# Reading side-chain replacements in a nanobody against a MIP18 family-like protein

The surface this nanobody covers combines loops and helices. One loop presents a glutamate among prolines, another carries histidine, serine and phenylalanine, and neighbouring helices add aromatic rings and glutamines. The target is a MIP18 family-like domain-containing protein from Oligohymenophorea.

Target sequence: MQNIIDDIYYIIYNIRDPEIPQTLGQLDVIQKEFINIEGSRITIYWKPTVKHCSFALQIALSIRVKLSQELLNYKSYKIHIIVKDNLHNQKSQIDKQVNDKERYLAAMENEYLMNFINQLIN

Starting nanobody: QVQLQESGGGLVQPGGSLRLSCAASGFTFSDYAMSWVRQAPGEGREWVSSISGSGRLSIYADSVKGRFTIARDNVKNTLYLLMDSLKSDDTAVYYCARIDLLAEPDSWGQGTQVTVSS

Predicted complex (target, then binder):
């Protein structure tokens, strides 16, 4: 349990913020206490730097994409990526887009989104 | 009311250069990511390049990397696309677009024609 939380945290720590020249870990956008594990279900809360962040969807998708690339046994988990509290004006739509499999697979076919995400995760 | 107005298109020979401009008004320009999108005759719209609100992060479609440069001037509320080494495949109407909080274009300009022909 703690090893998987640490693995997740350090995988997503280095994702870059698109506006601020720091990583999500450096900005406390993600924190270890924001990662909850219940069996094979993993819930990752994250907090946008501002309520109207224009890149909240891209950030949420980048968390999923990087985990899909680097988390050992990724496919054995059900991963939920949730905007913490009510900290974004579009929280419900962002959570839906990043957690509904049809929706995030469709987003991964979008060249703009994937180019954006690749800049954040690489 | 959000308004986006492109300019700077024209006819150029292959290998030539153009600079497109997009004047923005009716919103806080620096709060929004902006994109260039192009549409060739008989084709769907193709994303070209995007820039973050601060201008710190710029991204490009593979087809234009190394040849095109996106920039913004948040004092003049203007978006730019500098196009170098133009090819016939770059022939299209180029649109300036504002990107909403769900990463979708929510406002468009009228477009400016770029034609690359010998």
């Amino acid at each position: 349990m703690q090893n998987i939380i640490d693995d997740i945290y350090y995988i997503i720590y280095n994702i870059r913020d698109p506006e601020i020249p720091q990583t999500l870990g450096q900005l406390d956008v993600i924190q270890k206490e924001f990662i909850n594990i219940e069996g094979s279900r993993i819930t990752i809360y994250w907090k946008p730097t501002v309520k109207h962040c224009s890149f909240a969807l891209q950030i949420a998708l980048s968390i999923r994409v990087k985990l899909s690339q680097e988390l050992l046994n990724y496919k054995s988990y059900k991963i939920h990526i949730i905007v913490k509290d009510n900290l974004h004006n579009q929280k419900s739509q962002i959570d839906k887009q990043v957690n509904d499999k049809e929706r995030y697979l469709a987003a991964m076919e979008n060249e703009y989104l994937m180019n954006f995400i690749n800049q954040l995760i690489n | 009311q959000v308004q986006l107005q492109e300019s700077g298109g024209g006819l150029v020979q292959p290998g030539g250069s153009l600079r497109l401009s997009c004047a923005a008004s009716g919103f806080t320009f620096s709060d929004y990511a902006m994109s260039w999108v192009r549409q060739a005759p008989g084709e769907g719209r193709e994303w070209v390049s995007s820039i973050s609100g601060s201008g710190r992060l710029s991204i490009y479609a593979d087809s234009v990397k190394g040849r095109f440069t996106i920039a913004r001037d948040n004092v003049k509320n203007t978006l730019y696309l500098l196009m170098d080494s133009l090819k016939s495949d770059d022939t299209a109407v180029y649109y300036c677009a504002r990107i909403d909080l769900l990463a979708e274009p929510d406002s468009w300009g009228q477009g400016t024609q770029v034609t690359v022909s010998s």

All structures here are predicted, and every change in binding is computed from them rather than measured. Numbering runs sequentially along each chain, without an antibody numbering scheme, and residues belong to the binder unless marked as the target's. Each round makes replacements in the current lead, the best design so far, and is judged against it.

## Round 1: S50R, G53H and S54F

Would S50R, G53H and S54F together be a predicted gain or loss for binding?

Result: A large loss, so the starting design remains the current lead. In its CDR2 loop, Ser50 rests against target Tyr112, while Gly53 and Ser54 hydrogen-bond to target Glu19. The variant cannot be placed reliably on the target. Three bulky side chains may crowd a close-fitting loop, but none can be blamed individually.

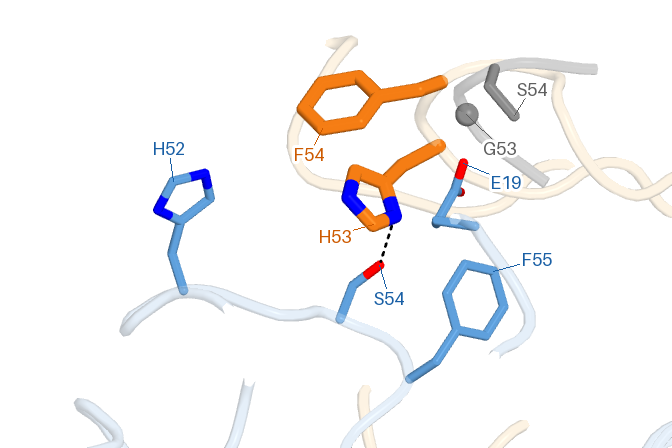
G53H and S54F near target Glu19, His52 and Phe55, with old side chains gray, new ones orange and target residues blue. These views use one predicted model apiece and draw its polar contacts as dashes; the text follows the consensus of the predictions, so the two can differ.

## Round 2: A103Y

Is A103Y expected to be favourable or unfavourable for binding?

Result: Strongly unfavourable, and it is dropped. Ala103 in CDR3 only grazes target Leu57, Gln58, Tyr112 and Leu113. With tyrosine, no dependable bound arrangement emerges, suggesting that this space is too small for a ring.

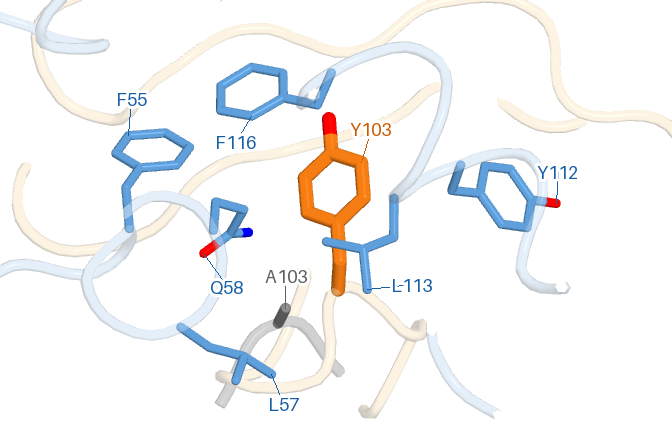
A103Y among target Leu57, Gln58, Tyr112 and Leu113.

## Round 3: R56Y

What is the predicted binding consequence of R56Y?

Result: Enhanced binding, and the variant becomes the current lead. Arg56 in CDR2 hydrogen-bonds to the backbone of target Asp17 and lies along target Glu19, Ile20 and Pro21. Tyrosine keeps that packing, adds target Pro18 and bonds to target Arg16 instead. A flat ring plausibly suits this proline-rich loop better than a flexible, charged chain.

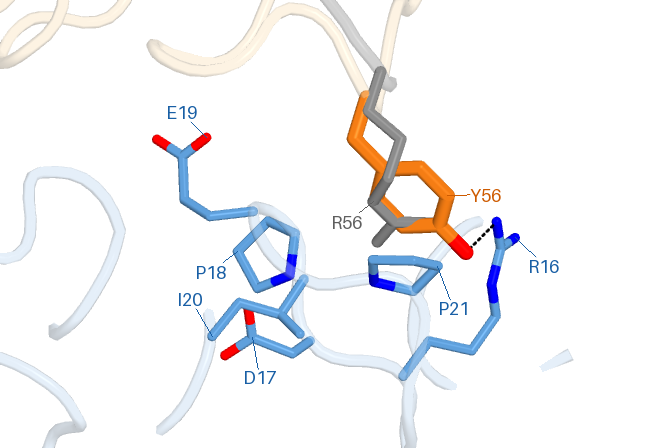
R56Y beside the target stretch from Arg16 to Pro21.

## Round 4: L101G

What verdict would you expect for L101G on binding?

Result: Neutral; predicted binding is flat, and the current lead stays. Leu101 in CDR3 touches target His52, Ser54, His88 and Gln90. Glycine gives up that packing but makes backbone hydrogen bonds to target Leu57 and Gln90. These changes, with other shifts across the interface, appear to cancel.

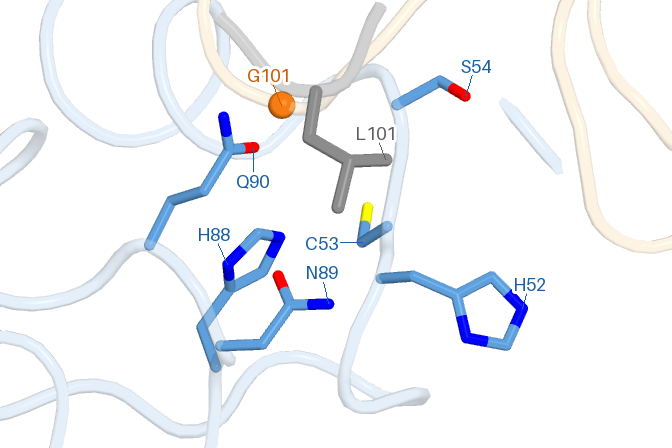
L101G with target His52, Ser54, His88 and Gln90.

## Round 5: A33F

Would you label A33F a gain, a loss or neutral for modelled binding?

Result: Neutral, so it is not adopted here. Ala33 in CDR1 touches target Phe55, and phenylalanine also reaches target Pro18 and Phe116. Meanwhile Ser52 loses its contact with target Phe55, which may offset the added packing.

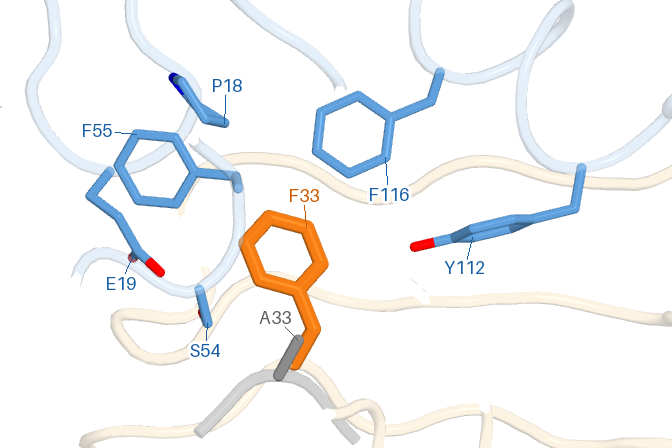
A33F facing target Pro18, Phe55 and Phe116.

## Round 6: A33F, L101G and L102M

How would predicted binding shift if the binder took on A33F, L101G and L102M?

Result: It would probably strengthen, and all three enter the current lead. Phe33 and Gly101 make much the same contacts as they do separately. In CDR3, Leu102 touches target Gln90 and Gln93, whereas methionine extends along the helix to target Ile94 and Gln97. Asp100 also gains a hydrogen bond to target Gln90.

Because the first two replacements are neutral alone, methionine's reach is an attractive explanation. However, L102M is not tested by itself, and the gain may depend on the combination.

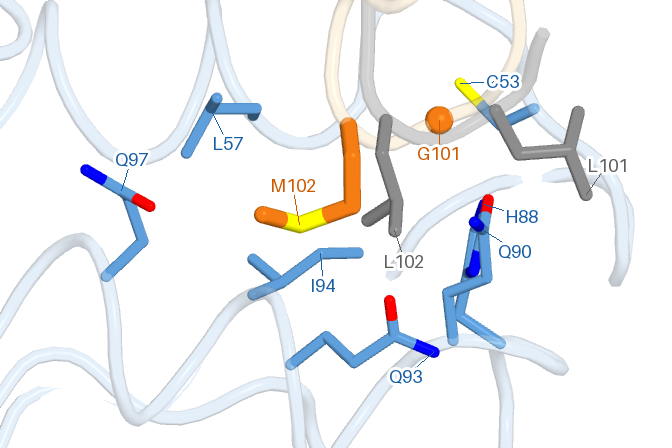
L101G and L102M with target Leu57, Gln90, Gln93, Ile94 and Gln97.

## Round 7: I59Y

Would I59Y be a gain or a loss for computed binding?

Result: A loss, so Ile59 stays. This CDR2 residue nestles against target Tyr112, Asn115 and Phe116, and tyrosine retains only the last. Framework Trp47 also loses touch with target Glu111 and Asn115, suggesting that the ring disturbs how the binder sits on this helix.

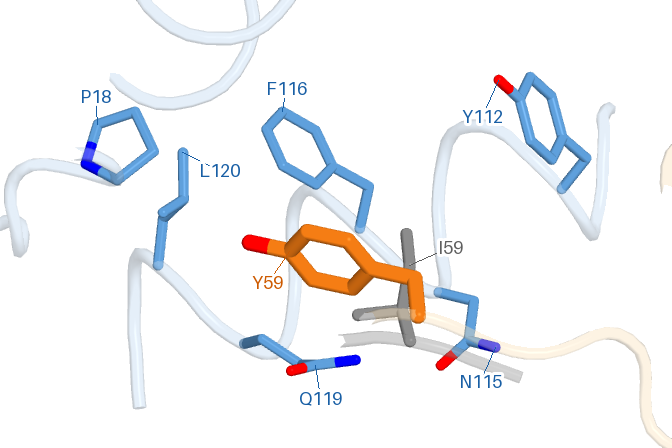
I59Y against target Tyr112, Asn115 and Phe116.

## Round 8: M102Q

Is M102Q predicted to be favourable or unfavourable for binding?

Result: Unfavourable, and Met102 is kept. Glutamine still meets target Gln90 and Gln93 but loses target Ile94 and Gln97. The two side chains are similar in length, so methionine's nonpolar end is probably what suits this patch.

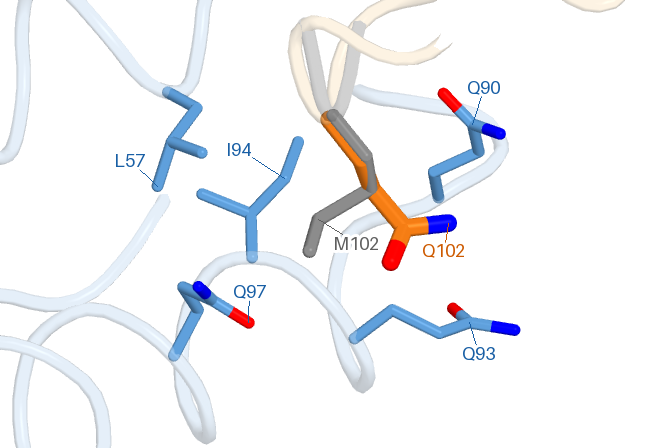
M102Q alongside target Gln90, Gln93, Ile94 and Gln97.

## Round 9: F33A and D100N

How would you summarise the modelled effect of F33A with D100N?

Result: Greatly reduced binding, and neither is kept. Alanine holds on to target Ser54 and Phe55 but no longer reaches target Pro18 or Phe116. In CDR3, Asn100 only brushes the surface, and the hydrogen bonds from both positions 100 and 101 to target Gln90 disappear. Either replacement, or both, could account for the drop.

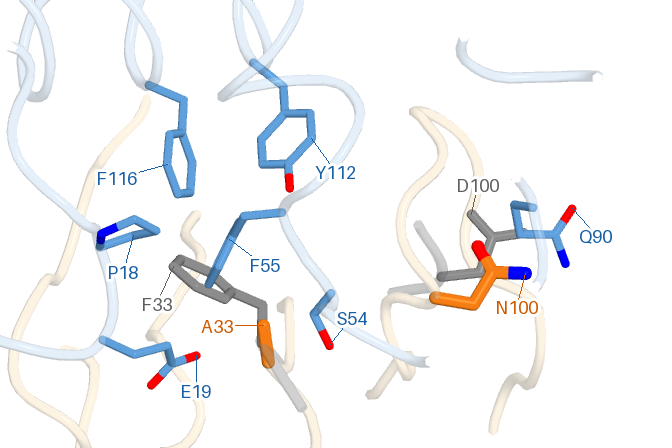
F33A and D100N with target Pro18, Phe55, Gln90 and Phe116.

## Round 10: L57M and P105I

What verdict would you give L57M with P105I?

Result: Favourable; predicted binding goes up, and both join the current lead. Met57 in CDR2 preserves leucine's contacts with target Pro18, Phe116 and Gln119 and adds target Leu120. Position 105 in CDR3 makes no lasting contact as either proline or isoleucine. The extra hydrophobic packing is the visible change, though an effect of Ile105 on loop shape cannot be excluded.

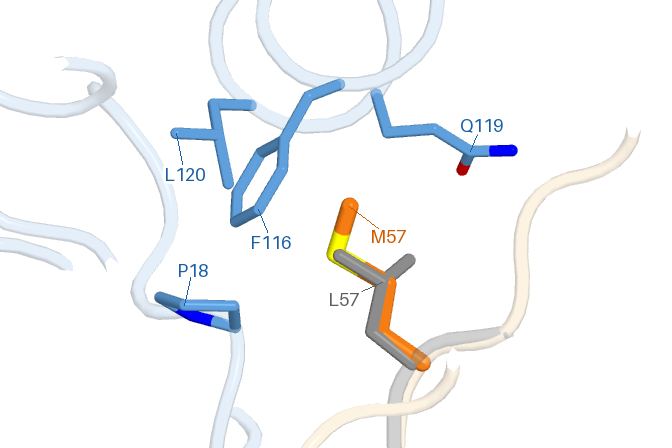
L57M near target Pro18, Phe116, Gln119 and Leu120.

## Round 11: F33I and Y56Q

Is the F33I and Y56Q variant a gain, a loss or neutral for predicted binding?

Result: A loss, and the current lead stands. Ile33 retains target Phe55 and Phe116 but loses target Pro18. Gln56 touches only target Glu19, giving up tyrosine's packing against target Ile20 and Pro21. Both replacements thin the coverage of the same loop, a plausible shared cause.

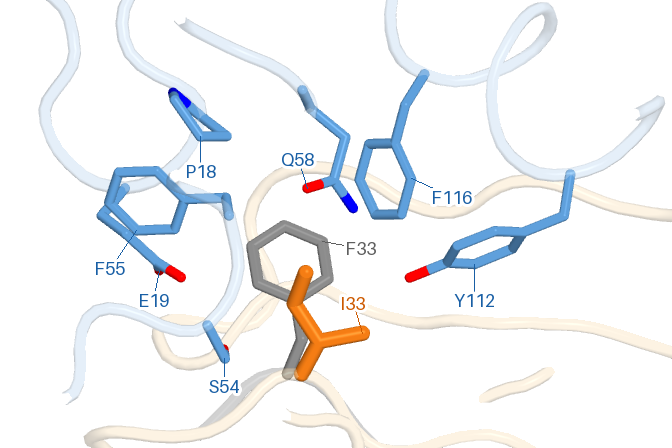
F33I with target Pro18, Ser54, Phe55 and Phe116.

## Round 12: F33Q

How would computed binding shift with F33Q?

Result: It would probably strengthen, and Gln33 enters the current lead. Glutamine loses the ring's contact with target Pro18 but still lies against target Phe55 and Phe116. Its side chain adds hydrogen bonds to target Tyr112 and the backbone of target Ser54. Elsewhere, the backbones of Ser58 and Tyr60 bond to target Gln119 and Asn115, respectively.

An aromatic patch can contain polar partners too, and the amide seems to satisfy groups that phenylalanine cannot.

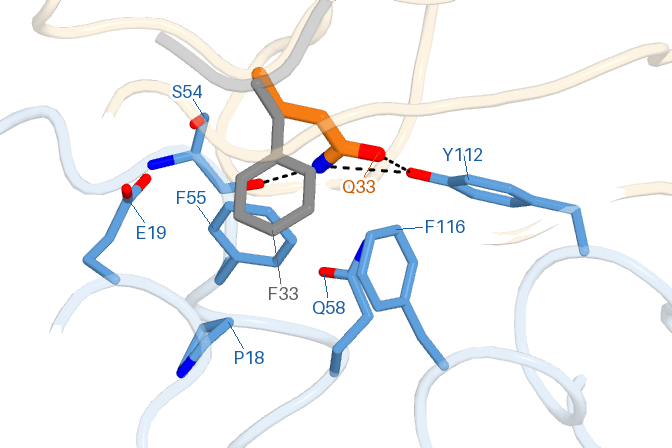
F33Q among target Ser54, Phe55, Tyr112 and Phe116.

## Round 13: S54D

Would S54D be an expected gain or loss for binding?

Result: A large loss, so the serine stays. The binder's Ser54 holds target Glu19 through both backbone and side-chain hydrogen bonds. Aspartate loses these and puts a negative charge beside the glutamate, so repulsion probably compounds the missing bonds.

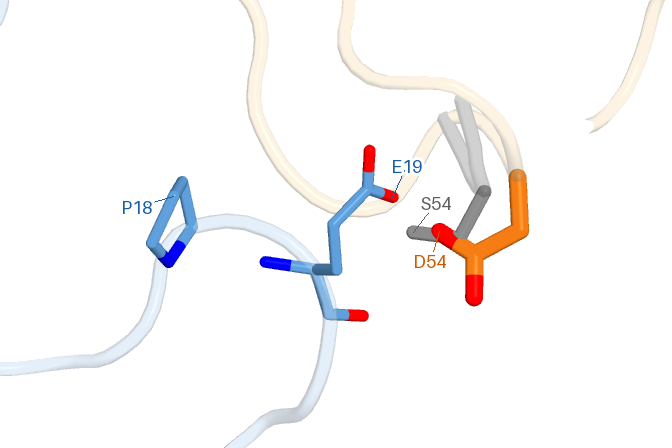
S54D next to target Pro18 and Glu19.

## Round 14: I59Y

With Gln33, Met57 and Ile105 now present, is I59Y favourable or unfavourable for predicted binding?

Result: Strongly unfavourable, and it is again discarded. Ile59 contacts target Tyr112, Asn115, Phe116 and Gln119, while tyrosine keeps only target Phe116. Gln33 also loses its packing against target Tyr112, and Met57 against target Phe116. Disturbing these neighbours may explain why the penalty exceeds that in round 7.

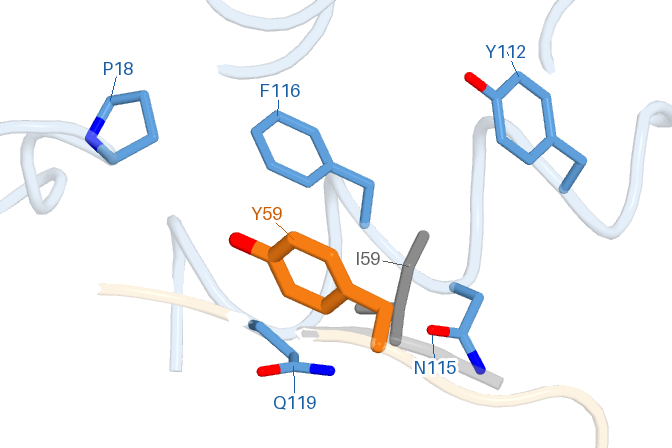
I59Y beside target Tyr112, Asn115, Phe116 and Gln119.

## Round 15: M57Y

What is the computed binding consequence of M57Y?

Result: Sharply reduced binding, and Met57 remains. Tyrosine touches target Pro18 and Leu120 but loses target Phe116 and Gln119, and the adjacent Tyr56 comes away from target Glu19 and Ile20. A rigid ring apparently cannot follow the contour that flexible methionine fits.

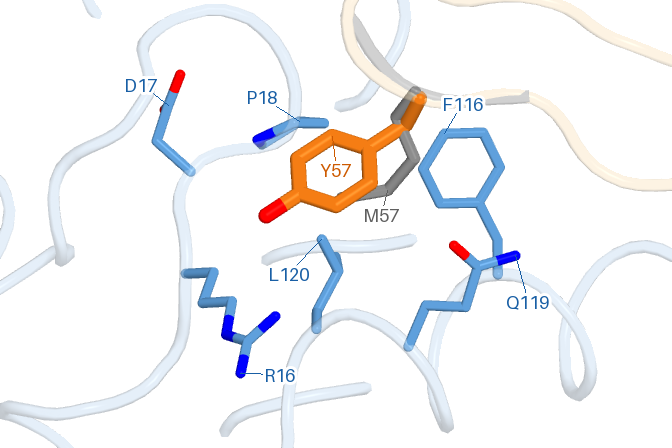
M57Y with target Pro18, Phe116, Gln119 and Leu120.

## Round 16: Y56N

What verdict would you give Y56N for binding the target?

Result: Unfavourable; modelled binding goes down, and Tyr56 is retained. Asparagine makes a hydrogen bond to the backbone of target Glu19 but forfeits the packing from target Pro18 through Pro21. That bond seems a poor exchange for the ring's broad coverage.

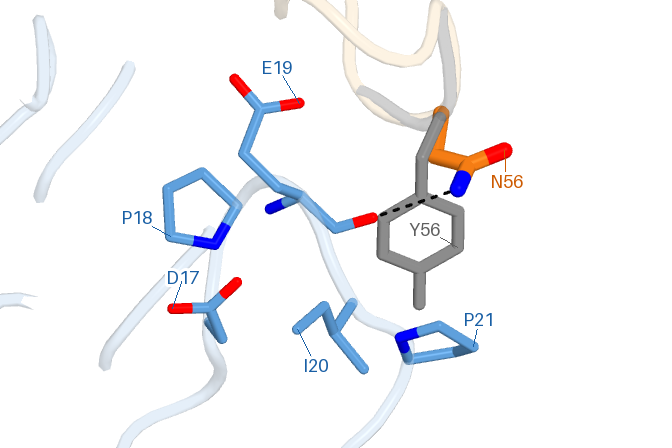
Y56N by target Pro18, Glu19, Ile20 and Pro21.

## Round 17: G101D

Would you label G101D a gain, a loss or neutral for expected binding?

Result: Neutral, and the current lead keeps Gly101. Aspartate trades glycine's backbone bonds to target Leu57 and Gln90 for a side-chain bond to target Gln90 and packing that includes target His52 and His88. Asp31 and Tyr32 lose interactions with target His52, so gains and losses may balance.

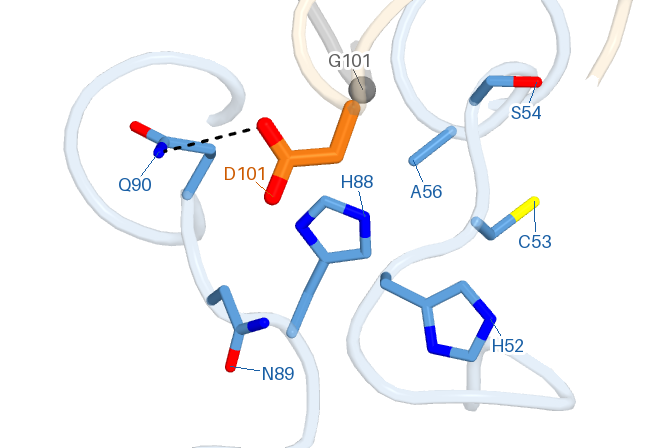
G101D near target His52, His88 and Gln90.

## Round 18: Q33A

How would predicted binding shift if the binder took on Q33A?

Result: It would likely weaken a great deal, so Gln33 stays. Alanine keeps the backbone bond to target Ser54 and contact with target Phe55. It loses the amide's hydrogen bonds and the packing against target Tyr112 and Phe116, supporting the view that glutamine's side chain contributes substantially.

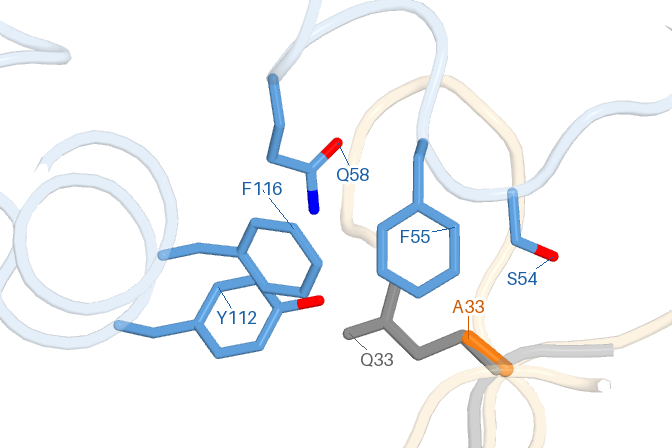
Q33A facing target Ser54, Phe55, Tyr112 and Phe116.

## Round 19: I59W and G101F

Would I59W with G101F be a gain or a loss for modelled binding?

Result: A large loss, and neither is carried forward. Trp59 picks up target Pro18 and Phe55 but leaves target Tyr112 and Asn115. Phe101 touches target Gln90 without glycine's backbone bonds, and Gln33 loses its bonds to target Ser54. The I59Y results cast suspicion on a large ring at 59, but the two effects are not separated here.

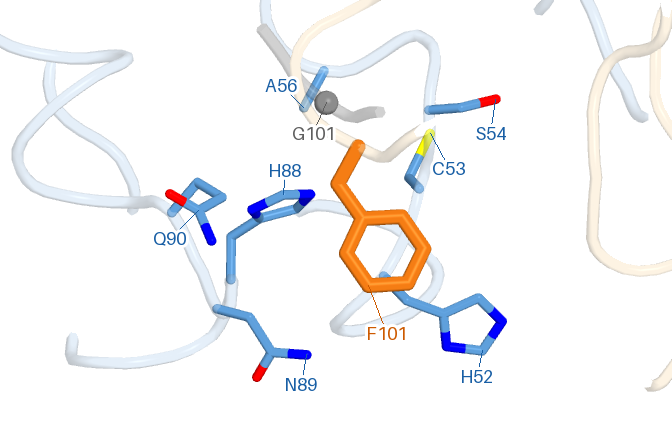
G101F with target His52, Ser54, His88 and Gln90.

## The final design

The best design overall is the one from round 12, which is predicted to bind far better than the start. It differs from the start by A33Q, R56Y, L57M, L101G, L102M and P105I, and its interface is modelled with confidence.

Final nanobody: QVQLQESGGGLVQPGGSLRLSCAASGFTFSDYQMSWVRQAPGEGREWVSSISGSGYMSIYADSVKGRFTIARDNVKNTLYLLMDSLKSDDTAVYYCARIDGMAEIDSWGQGTQVTVSS

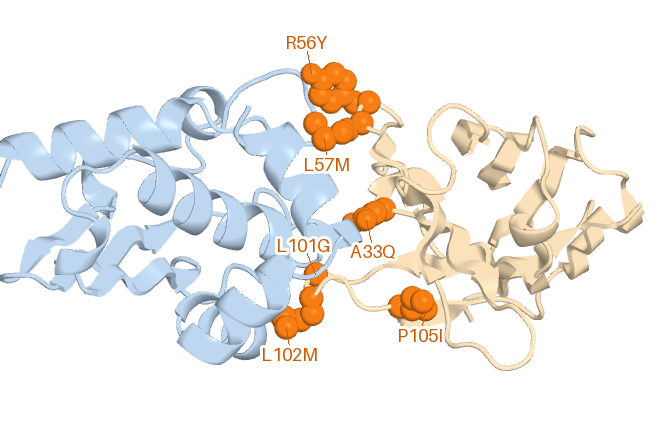
The whole final complex, with the target pale blue, the binder pale orange and side chains that differ from the start as orange spheres.

## What this target wants from a binder

Around target Glu19, the predictions favour a compact CDR2 turn, with Gly53 and Ser54 supplying hydrogen bonds and Tyr56 covering the neighbouring prolines. At position 33 they prefer glutamine, which both packs among the target's aromatic rings and bonds to nearby polar groups.

Along the target helices, they favour nonpolar side chains without rings at three sites: Met57 and Ile59 around target Phe116, and Met102 against target Ile94. Framework Trp47 adds packing, and Asp100 bonds to target Gln90, though neither is tested alone. Position 101 is more tolerant, with leucine and aspartate each faring about as well as glycine.

The predictions argue against a negative charge at 54, large rings at 57, 59 or 103, asparagine in place of Tyr56, glutamine in place of Met102, and enlarging 50, 53 and 54 together.